Engineer: The target is a GIY-YIG nuclease family protein from Actinoplanes regularis: MTDRRAADTDRLYALLGDLAARLGGTRHLPTTTSGLPSHGVYFFFEPAETRADGSPRVVRVGTHALTATSRATLRGRLAQHRGIIGGRFPGGGNHRGSIFRRHIGTALLASGNWEPAVAASWTAHRAGAAARAIEYSLERAVSARLVAMPLLWLPVPTAADRGRVERNSIALLSHRTGGIDSPSPLWLGRHAAAERVRTSGLWNVNHVDEPYDPAYLDLFAQLVDSTPTLVDRPTPPFE

The starting binder is a nanobody: EVQLVESGGGVVQPGGSLRLSCVASRIIVSDSWMAWYRQTPGNQRDWLATIFDSGLTLYADSVKGRFTVSRDNAKNTVYLQMNSLRPEDTALYYCRDGFRNYWGQGTLVTVSS

Where do they meet?

Analyst: The structures are modelled, so every effect on binding is a prediction, not a measurement. With each chain numbered sequentially, binder Trp33 in CDR1 and Phe99 in CDR3 share a nonpolar patch formed by target Phe45, Pro56 and Pro150. CDR2 lies along the target loop around Pro47, while binder Arg100 reaches a target helix at Ala20 and Ala21.

Engineer: What does Trp33Val do to the binder?

Analyst: The tryptophan covers target Phe45, Glu46, Pro47, Pro56 and Pro150. This mutant ranks far worse, and no reliable binding pose emerges. Valine is also hydrophobic, but probably much too small to cover the same surface.

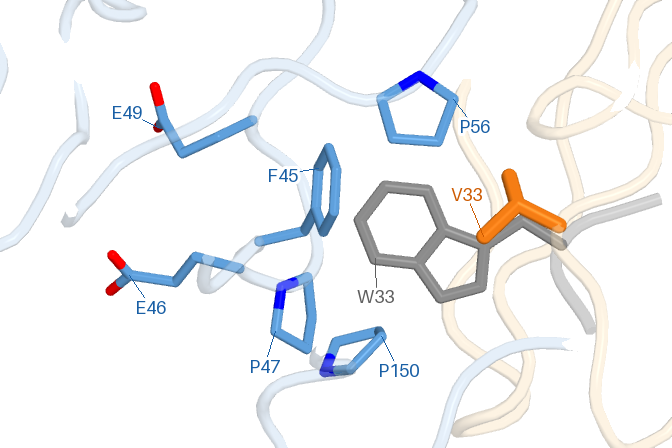
Trp33Val near target Phe45, Pro47, Pro56 and Pro150, with the old side chain gray, the new one orange and target residues blue. Only one of the repeated predictions is pictured each time, with dashes for its possible hydrogen bonds; the text goes by what most predictions agree on, which may be fewer bonds.

Engineer: What about Asp53Asn/Arg96Leu?

Analyst: Binder Asp53 in CDR2 hydrogen-bonds to target His28, and Arg96 in CDR3 grazes the target's own Asp53 and Ser55. The predicted effect is strongly negative, leaving the binder's placement uncertain. Losing either charge could matter, but the pair does not separate them.

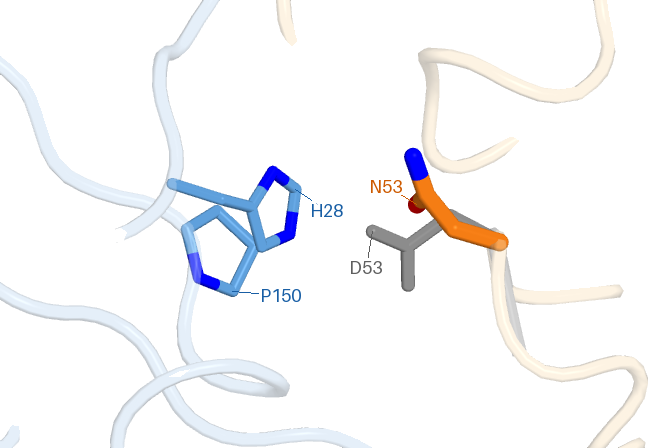
Asp53Asn overlaid on the parent's pose, beside target His28 and Pro150.

Engineer: And Leu58Asn/Phe99Tyr?

Analyst: Leu58 in CDR2 brushes target Ala48 and Thr50, while Phe99 rests against target Thr26, Phe45, Pro56 and Pro150. The modelled interface deteriorates sharply, with no dependable pose. Tyrosine's hydroxyl may be costly to bury in that patch, though the asparagine could also contribute.

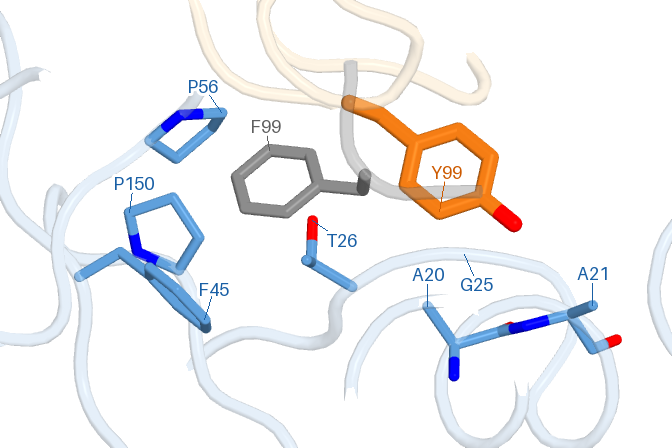
Phe99Tyr among target Thr26, Phe45, Pro56 and Pro150.

Engineer: How does Leu58Ser/Phe99Leu fare?

Analyst: It replaces the same light loop contact and the same ring on the patch. It too ranks far worse than the parent sequence and has no convincing placement. Leucine keeps the nonpolar character, so the ring's shape may matter, although the serine clouds that reading.

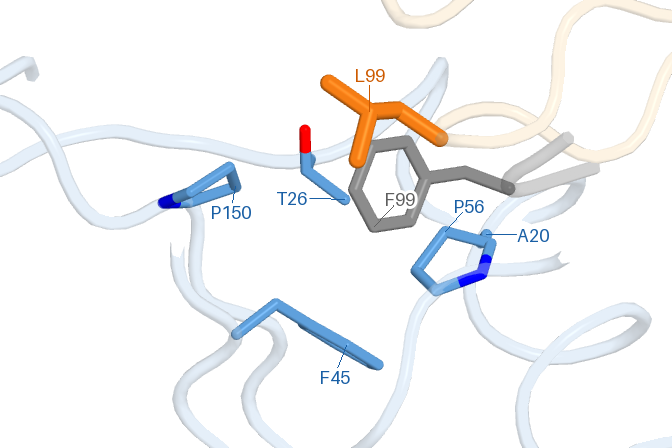
Phe99Leu with target Thr26, Phe45, Pro56 and Pro150.

Engineer: What happens with Arg96Lys/Phe99Ile?

Analyst: Both lie in CDR3, the arginine skimming target Asp53 and Ser55 and the ring sitting on the patch. The pair is predicted to be very damaging, and the pose is unresolved. Lysine preserves the charge, which casts suspicion on the branched isoleucine without isolating it.

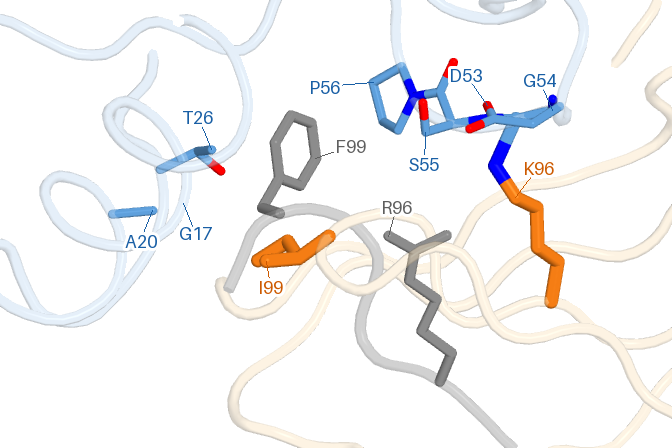
Arg96Lys/Phe99Ile near target Thr26, Asp53, Ser55 and Pro56.

Engineer: And Ile28Ala/Leu58Gln?

Analyst: Ile28 in CDR1 leans on target Pro236, and Leu58 just reaches target Ala48 and Thr50. The modelled interaction gets weaker. Both replacements keep those contacts, and binder Tyr37 and Arg96 gain packing and a salt bridge, respectively, with target Asp53. However, binder Arg100 loses its packing against target Gly24 and Gly25. That loss and the reduced hydrophobic surface may outweigh the gains.

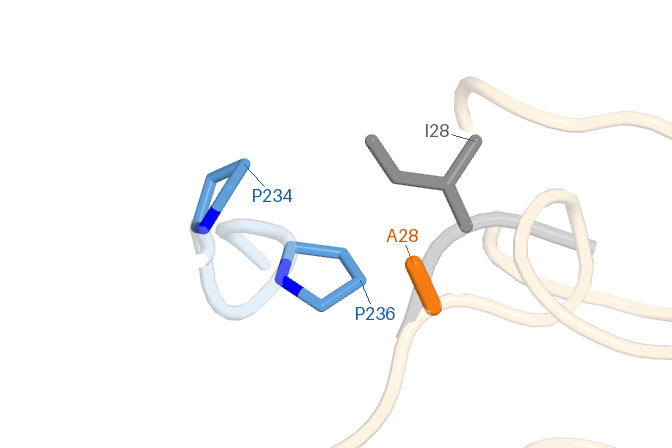
Ile28Ala beside target Pro234 and Pro236.

Engineer: What does Thr50Gln/Phe52Tyr do in CDR2?

Analyst: Binder Thr50 grazes target Gly54, and Phe52 lies against target Pro47, Ala48 and Thr50. The mutant ranks far worse, with no trustworthy pose. The longer glutamine or the added hydroxyl might disturb the fit against this loop.

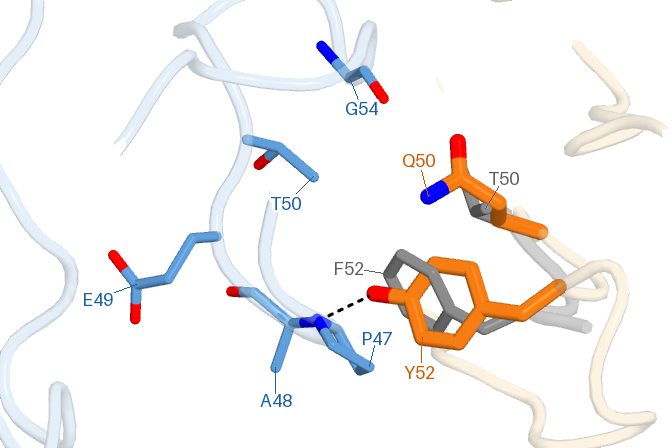
Thr50Gln/Phe52Tyr with target Pro47, Ala48, Thr50 and Gly54.

Engineer: How about Ile28Phe/Arg100Lys?

Analyst: Ile28 touches target Pro236. Arg100 stretches over target Ala20, Ala21, Gly24 and Gly25, hydrogen-bonding to the Gly24 backbone. The modelled interaction gets much weaker. The phenylalanine adds contact with target Thr235, and binder Asn101 gains hydrogen bonds to target Ala14 and Asp18, but the lysine only skims the surface and loses the backbone bond. Positive charge alone may not replace arginine's broad guanidinium group.

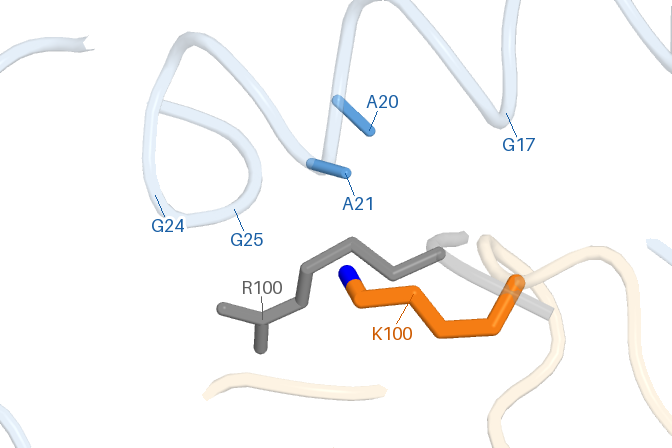
Arg100Lys near target Ala20, Ala21, Gly24 and Gly25.

Engineer: What about Phe99Met alone?

Analyst: This removes the ring from target Thr26, Phe45, Pro56 and Pro150. The predicted effect is strongly negative, and no credible pose remains. Here the loss belongs to one mutation, suggesting that a flexible hydrophobic chain cannot stand in for the flat, rigid ring.

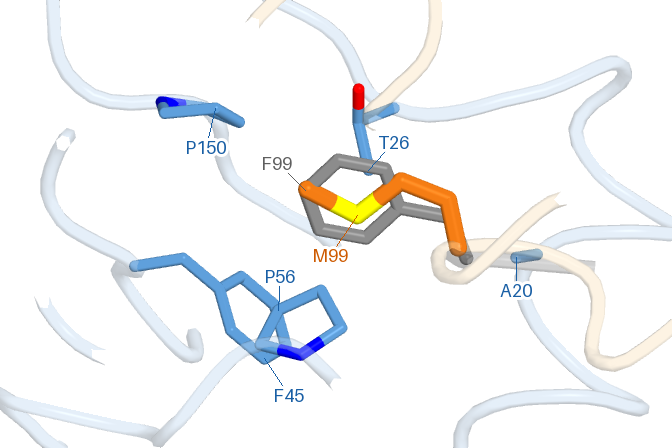
Phe99Met among target Thr26, Phe45, Pro56 and Pro150.

Engineer: And Arg26Ala/Phe52Tyr?

Analyst: Arg26 in CDR1 hydrogen-bonds through its backbone to target Thr235, and Phe52 covers target Pro47, Ala48 and Thr50. The modelled interface improves, and this mutant becomes the parent sequence. The alanine merely brushes target Arg233, while the tyrosine stays on target Pro47 and hydrogen-bonds to the Ala48 backbone. That bond is a plausible reason, though neither mutation is isolated. It also makes Thr50Gln the likelier problem in the earlier pair.

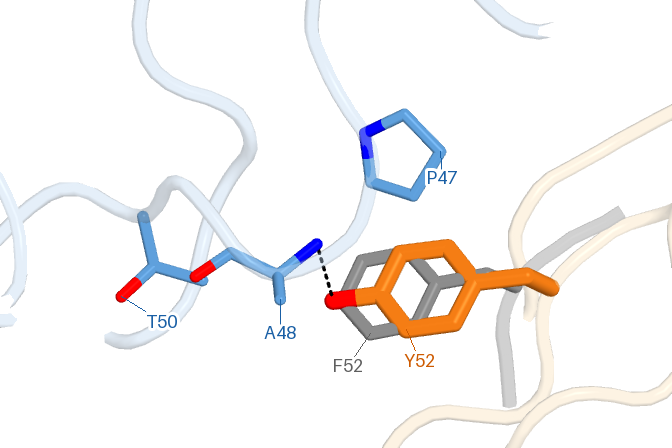
Phe52Tyr beside target Pro47, Ala48 and Thr50.

Engineer: From that parent, what does Tyr52Phe/Asn101Gly do?

Analyst: Tyr52 has its bond to target Ala48, and Asn101 in CDR3 rests on target Gly17. The mutant ranks far worse. Phenylalanine recovers its earlier packing without the hydrogen bond, and glycine makes no lasting contact. Either loss could count, as could a floppier CDR3.

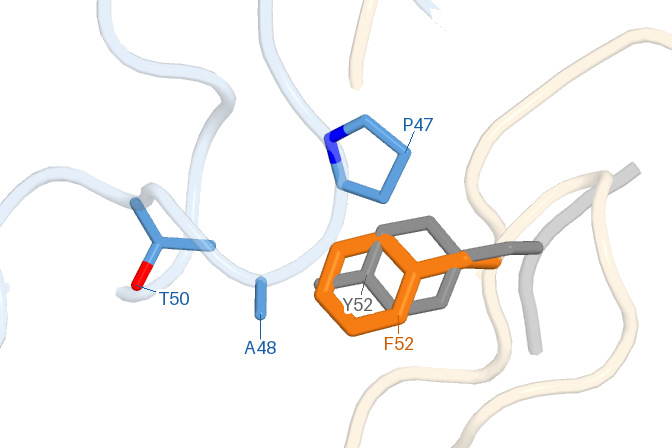
Tyr52Phe beside target Pro47, Ala48 and Thr50.

Engineer: What about Ser30Asn?

Analyst: This CDR1 serine has no steady partner on the target. The mutation is predicted to be highly damaging, leaving no reliable pose. The contacts do not explain it, though an effect on loop shape is possible.

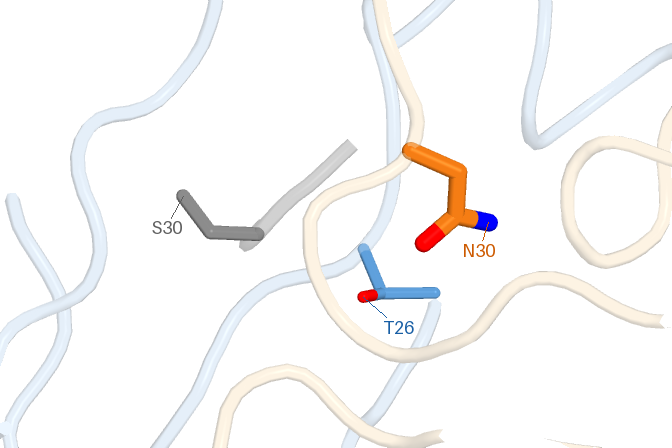
Ser30Asn overlaid on the parent's pose, near target Thr26.

Engineer: And Ala26Pro/Arg96Phe?

Analyst: Both make only glancing contacts, Ala26 with target Arg233 and Arg96 with target Ser55. The modelled interface deteriorates severely, and the binder has no clear placement. Proline may distort CDR1, or phenylalanine may suit the polar target loop poorly.

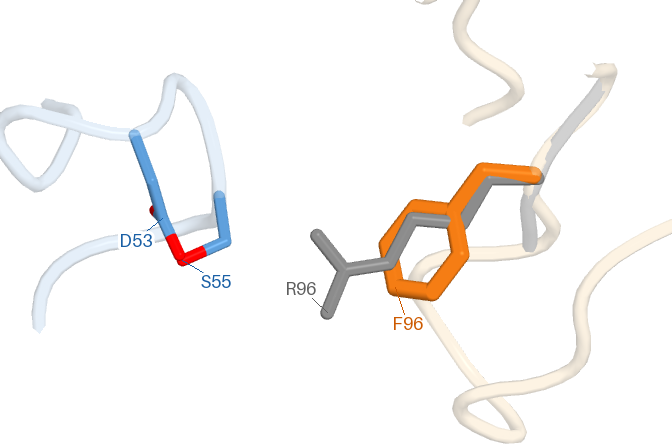
Arg96Phe overlaid on the parent's pose, near target Asp53 and Ser55.

Engineer: How does Ile27Trp/Leu58Met compare?

Analyst: Ile27 in CDR1 has no persistent target contact, and Leu58 brushes target Ala48 and Thr50. This mutant ranks far worse. The methionine settles against target Ala48 and the tryptophan finds no stable partner, so the contacts leave the drop unexplained.

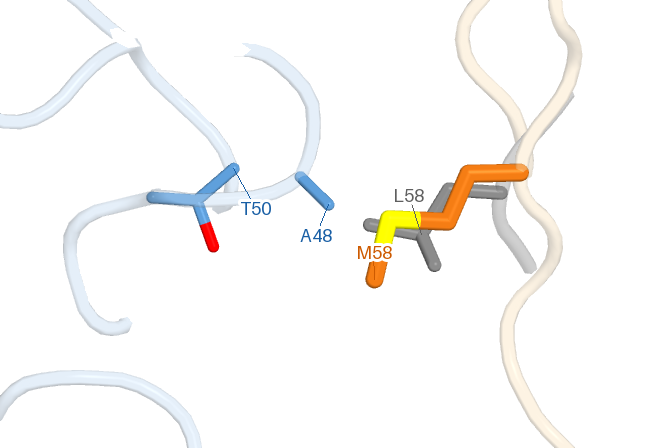
Leu58Met beside target Ala48 and Thr50.

Engineer: What happens with Asp31Asn/Ser54Ile?

Analyst: Neither Asp31 in CDR1 nor Ser54 in CDR2 touches the target consistently. The modelled interaction gets stronger, and both mutations join the parent sequence. Asn31 hydrogen-bonds to the target Gly24 backbone and, through its own backbone, to target Thr26. Ile54 lies against target Ala148.

Binder Asp53 adds a hydrogen bond to target Thr26 and packing against target His28, and binder Arg96 forms a salt bridge with target Asp53, although framework Trp47 loses its packing with target Gly54. An amide can donate to a backbone carbonyl where aspartate cannot, and isoleucine adds nonpolar surface, so either mutation may help.

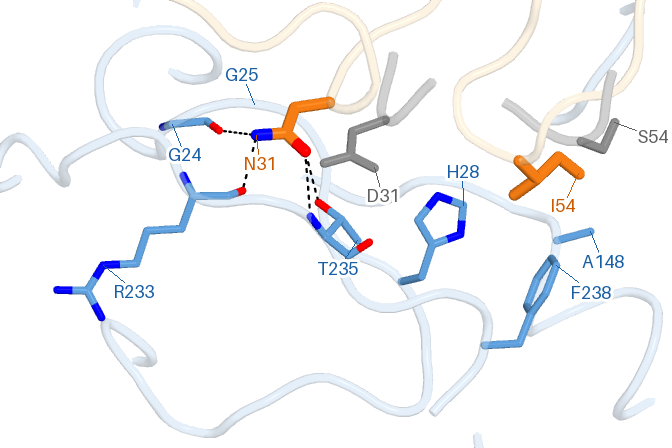
Asp31Asn/Ser54Ile with target Gly24, Gly25, His28 and Ala148.

Engineer: And Gly98Gln?

Analyst: This CDR3 glycine only skims target Ser55 and Pro56. The mutation is predicted to be advantageous and is carried forward. Glutamine hydrogen-bonds to the target Gly54 backbone and rests on target Pro56. Target Asp53 loses its hydrogen bond with binder Tyr37 and its salt bridge with binder Arg96, but the closer fit to the loop apparently outweighs that.

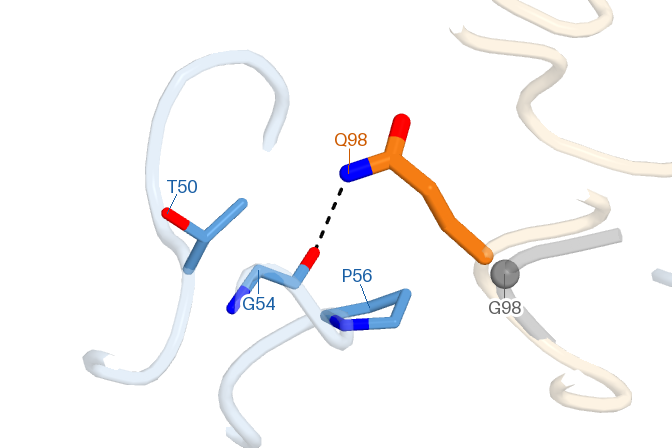
Gly98Gln near target Thr50, Gly54 and Pro56.

Engineer: What does Ala26Val do?

Analyst: Ala26 now grazes target Asp232. The mutant ranks about the same, so the parent sequence stays. Valine makes the same faint contact, while binder Asn31 gains a hydrogen bond to target Thr235 and loses packing with target Gly25. The extra bulk probably finds little to engage.

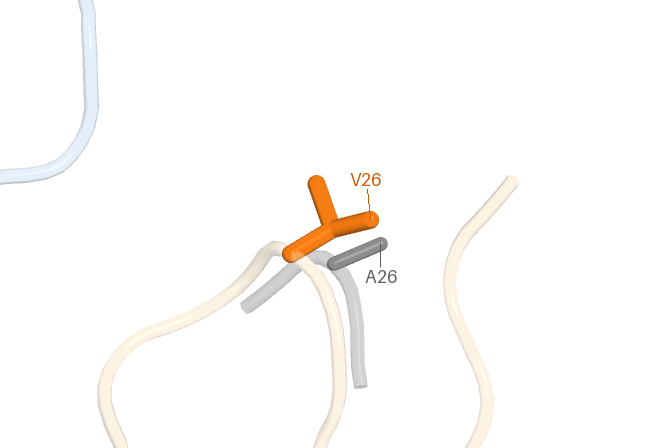
Ala26Val, with no target residue close enough to be drawn.

Engineer: Which design comes out best overall?

Analyst: The one carrying Arg26Ala/Asp31Asn/Phe52Tyr/Ser54Ile/Gly98Gln, which ranks far better than the start and has a confidently predicted interface: EVQLVESGGGVVQPGGSLRLSCVASAIIVSNSWMAWYRQTPGNQRDWLATIYDIGLTLYADSVKGRFTVSRDNAKNTVYLQMNSLRPEDTALYYCRDQFRNYWGQGTLVTVSS

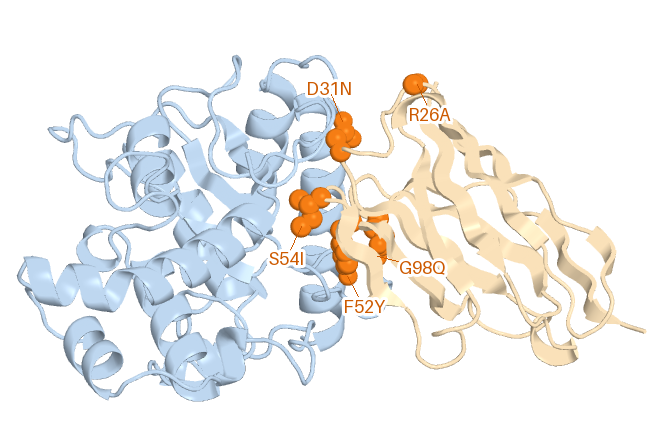
The whole final complex, with the target pale blue, the binder pale orange and side chains that differ from the start as orange spheres.

Engineer: So what does this target want from a binder?

Analyst: The predictions favor large aromatic side chains, binder Trp33 and Phe99, on the target's Phe45, Pro56 and Pro150 patch. Around them, they favor hydrogen-bond donors that reach target backbone: binder Asn31 to Gly24, Tyr52 to Ala48 and Gln98 to Gly54. Of those, only the glutamine's benefit is isolated.

At the rim, the best model places hydrophobic binder Ile28, Ile54 and Leu58 on target Pro234, Ala148 and Ala48, respectively. Binder Asp53 bonds to target Thr26 and His28, and binder Arg96 to the target Asp53 backbone. Binder Arg100 lies on the helix and forms a salt bridge with target Asp232.

The predictions argue against shrinking binder Trp33, replacing Phe99 or putting asparagine at position 30. On the weaker evidence of paired mutations, they also favor leaving binder Thr50, Asp53, Leu58, Arg96, Arg100 and Asn101 alone.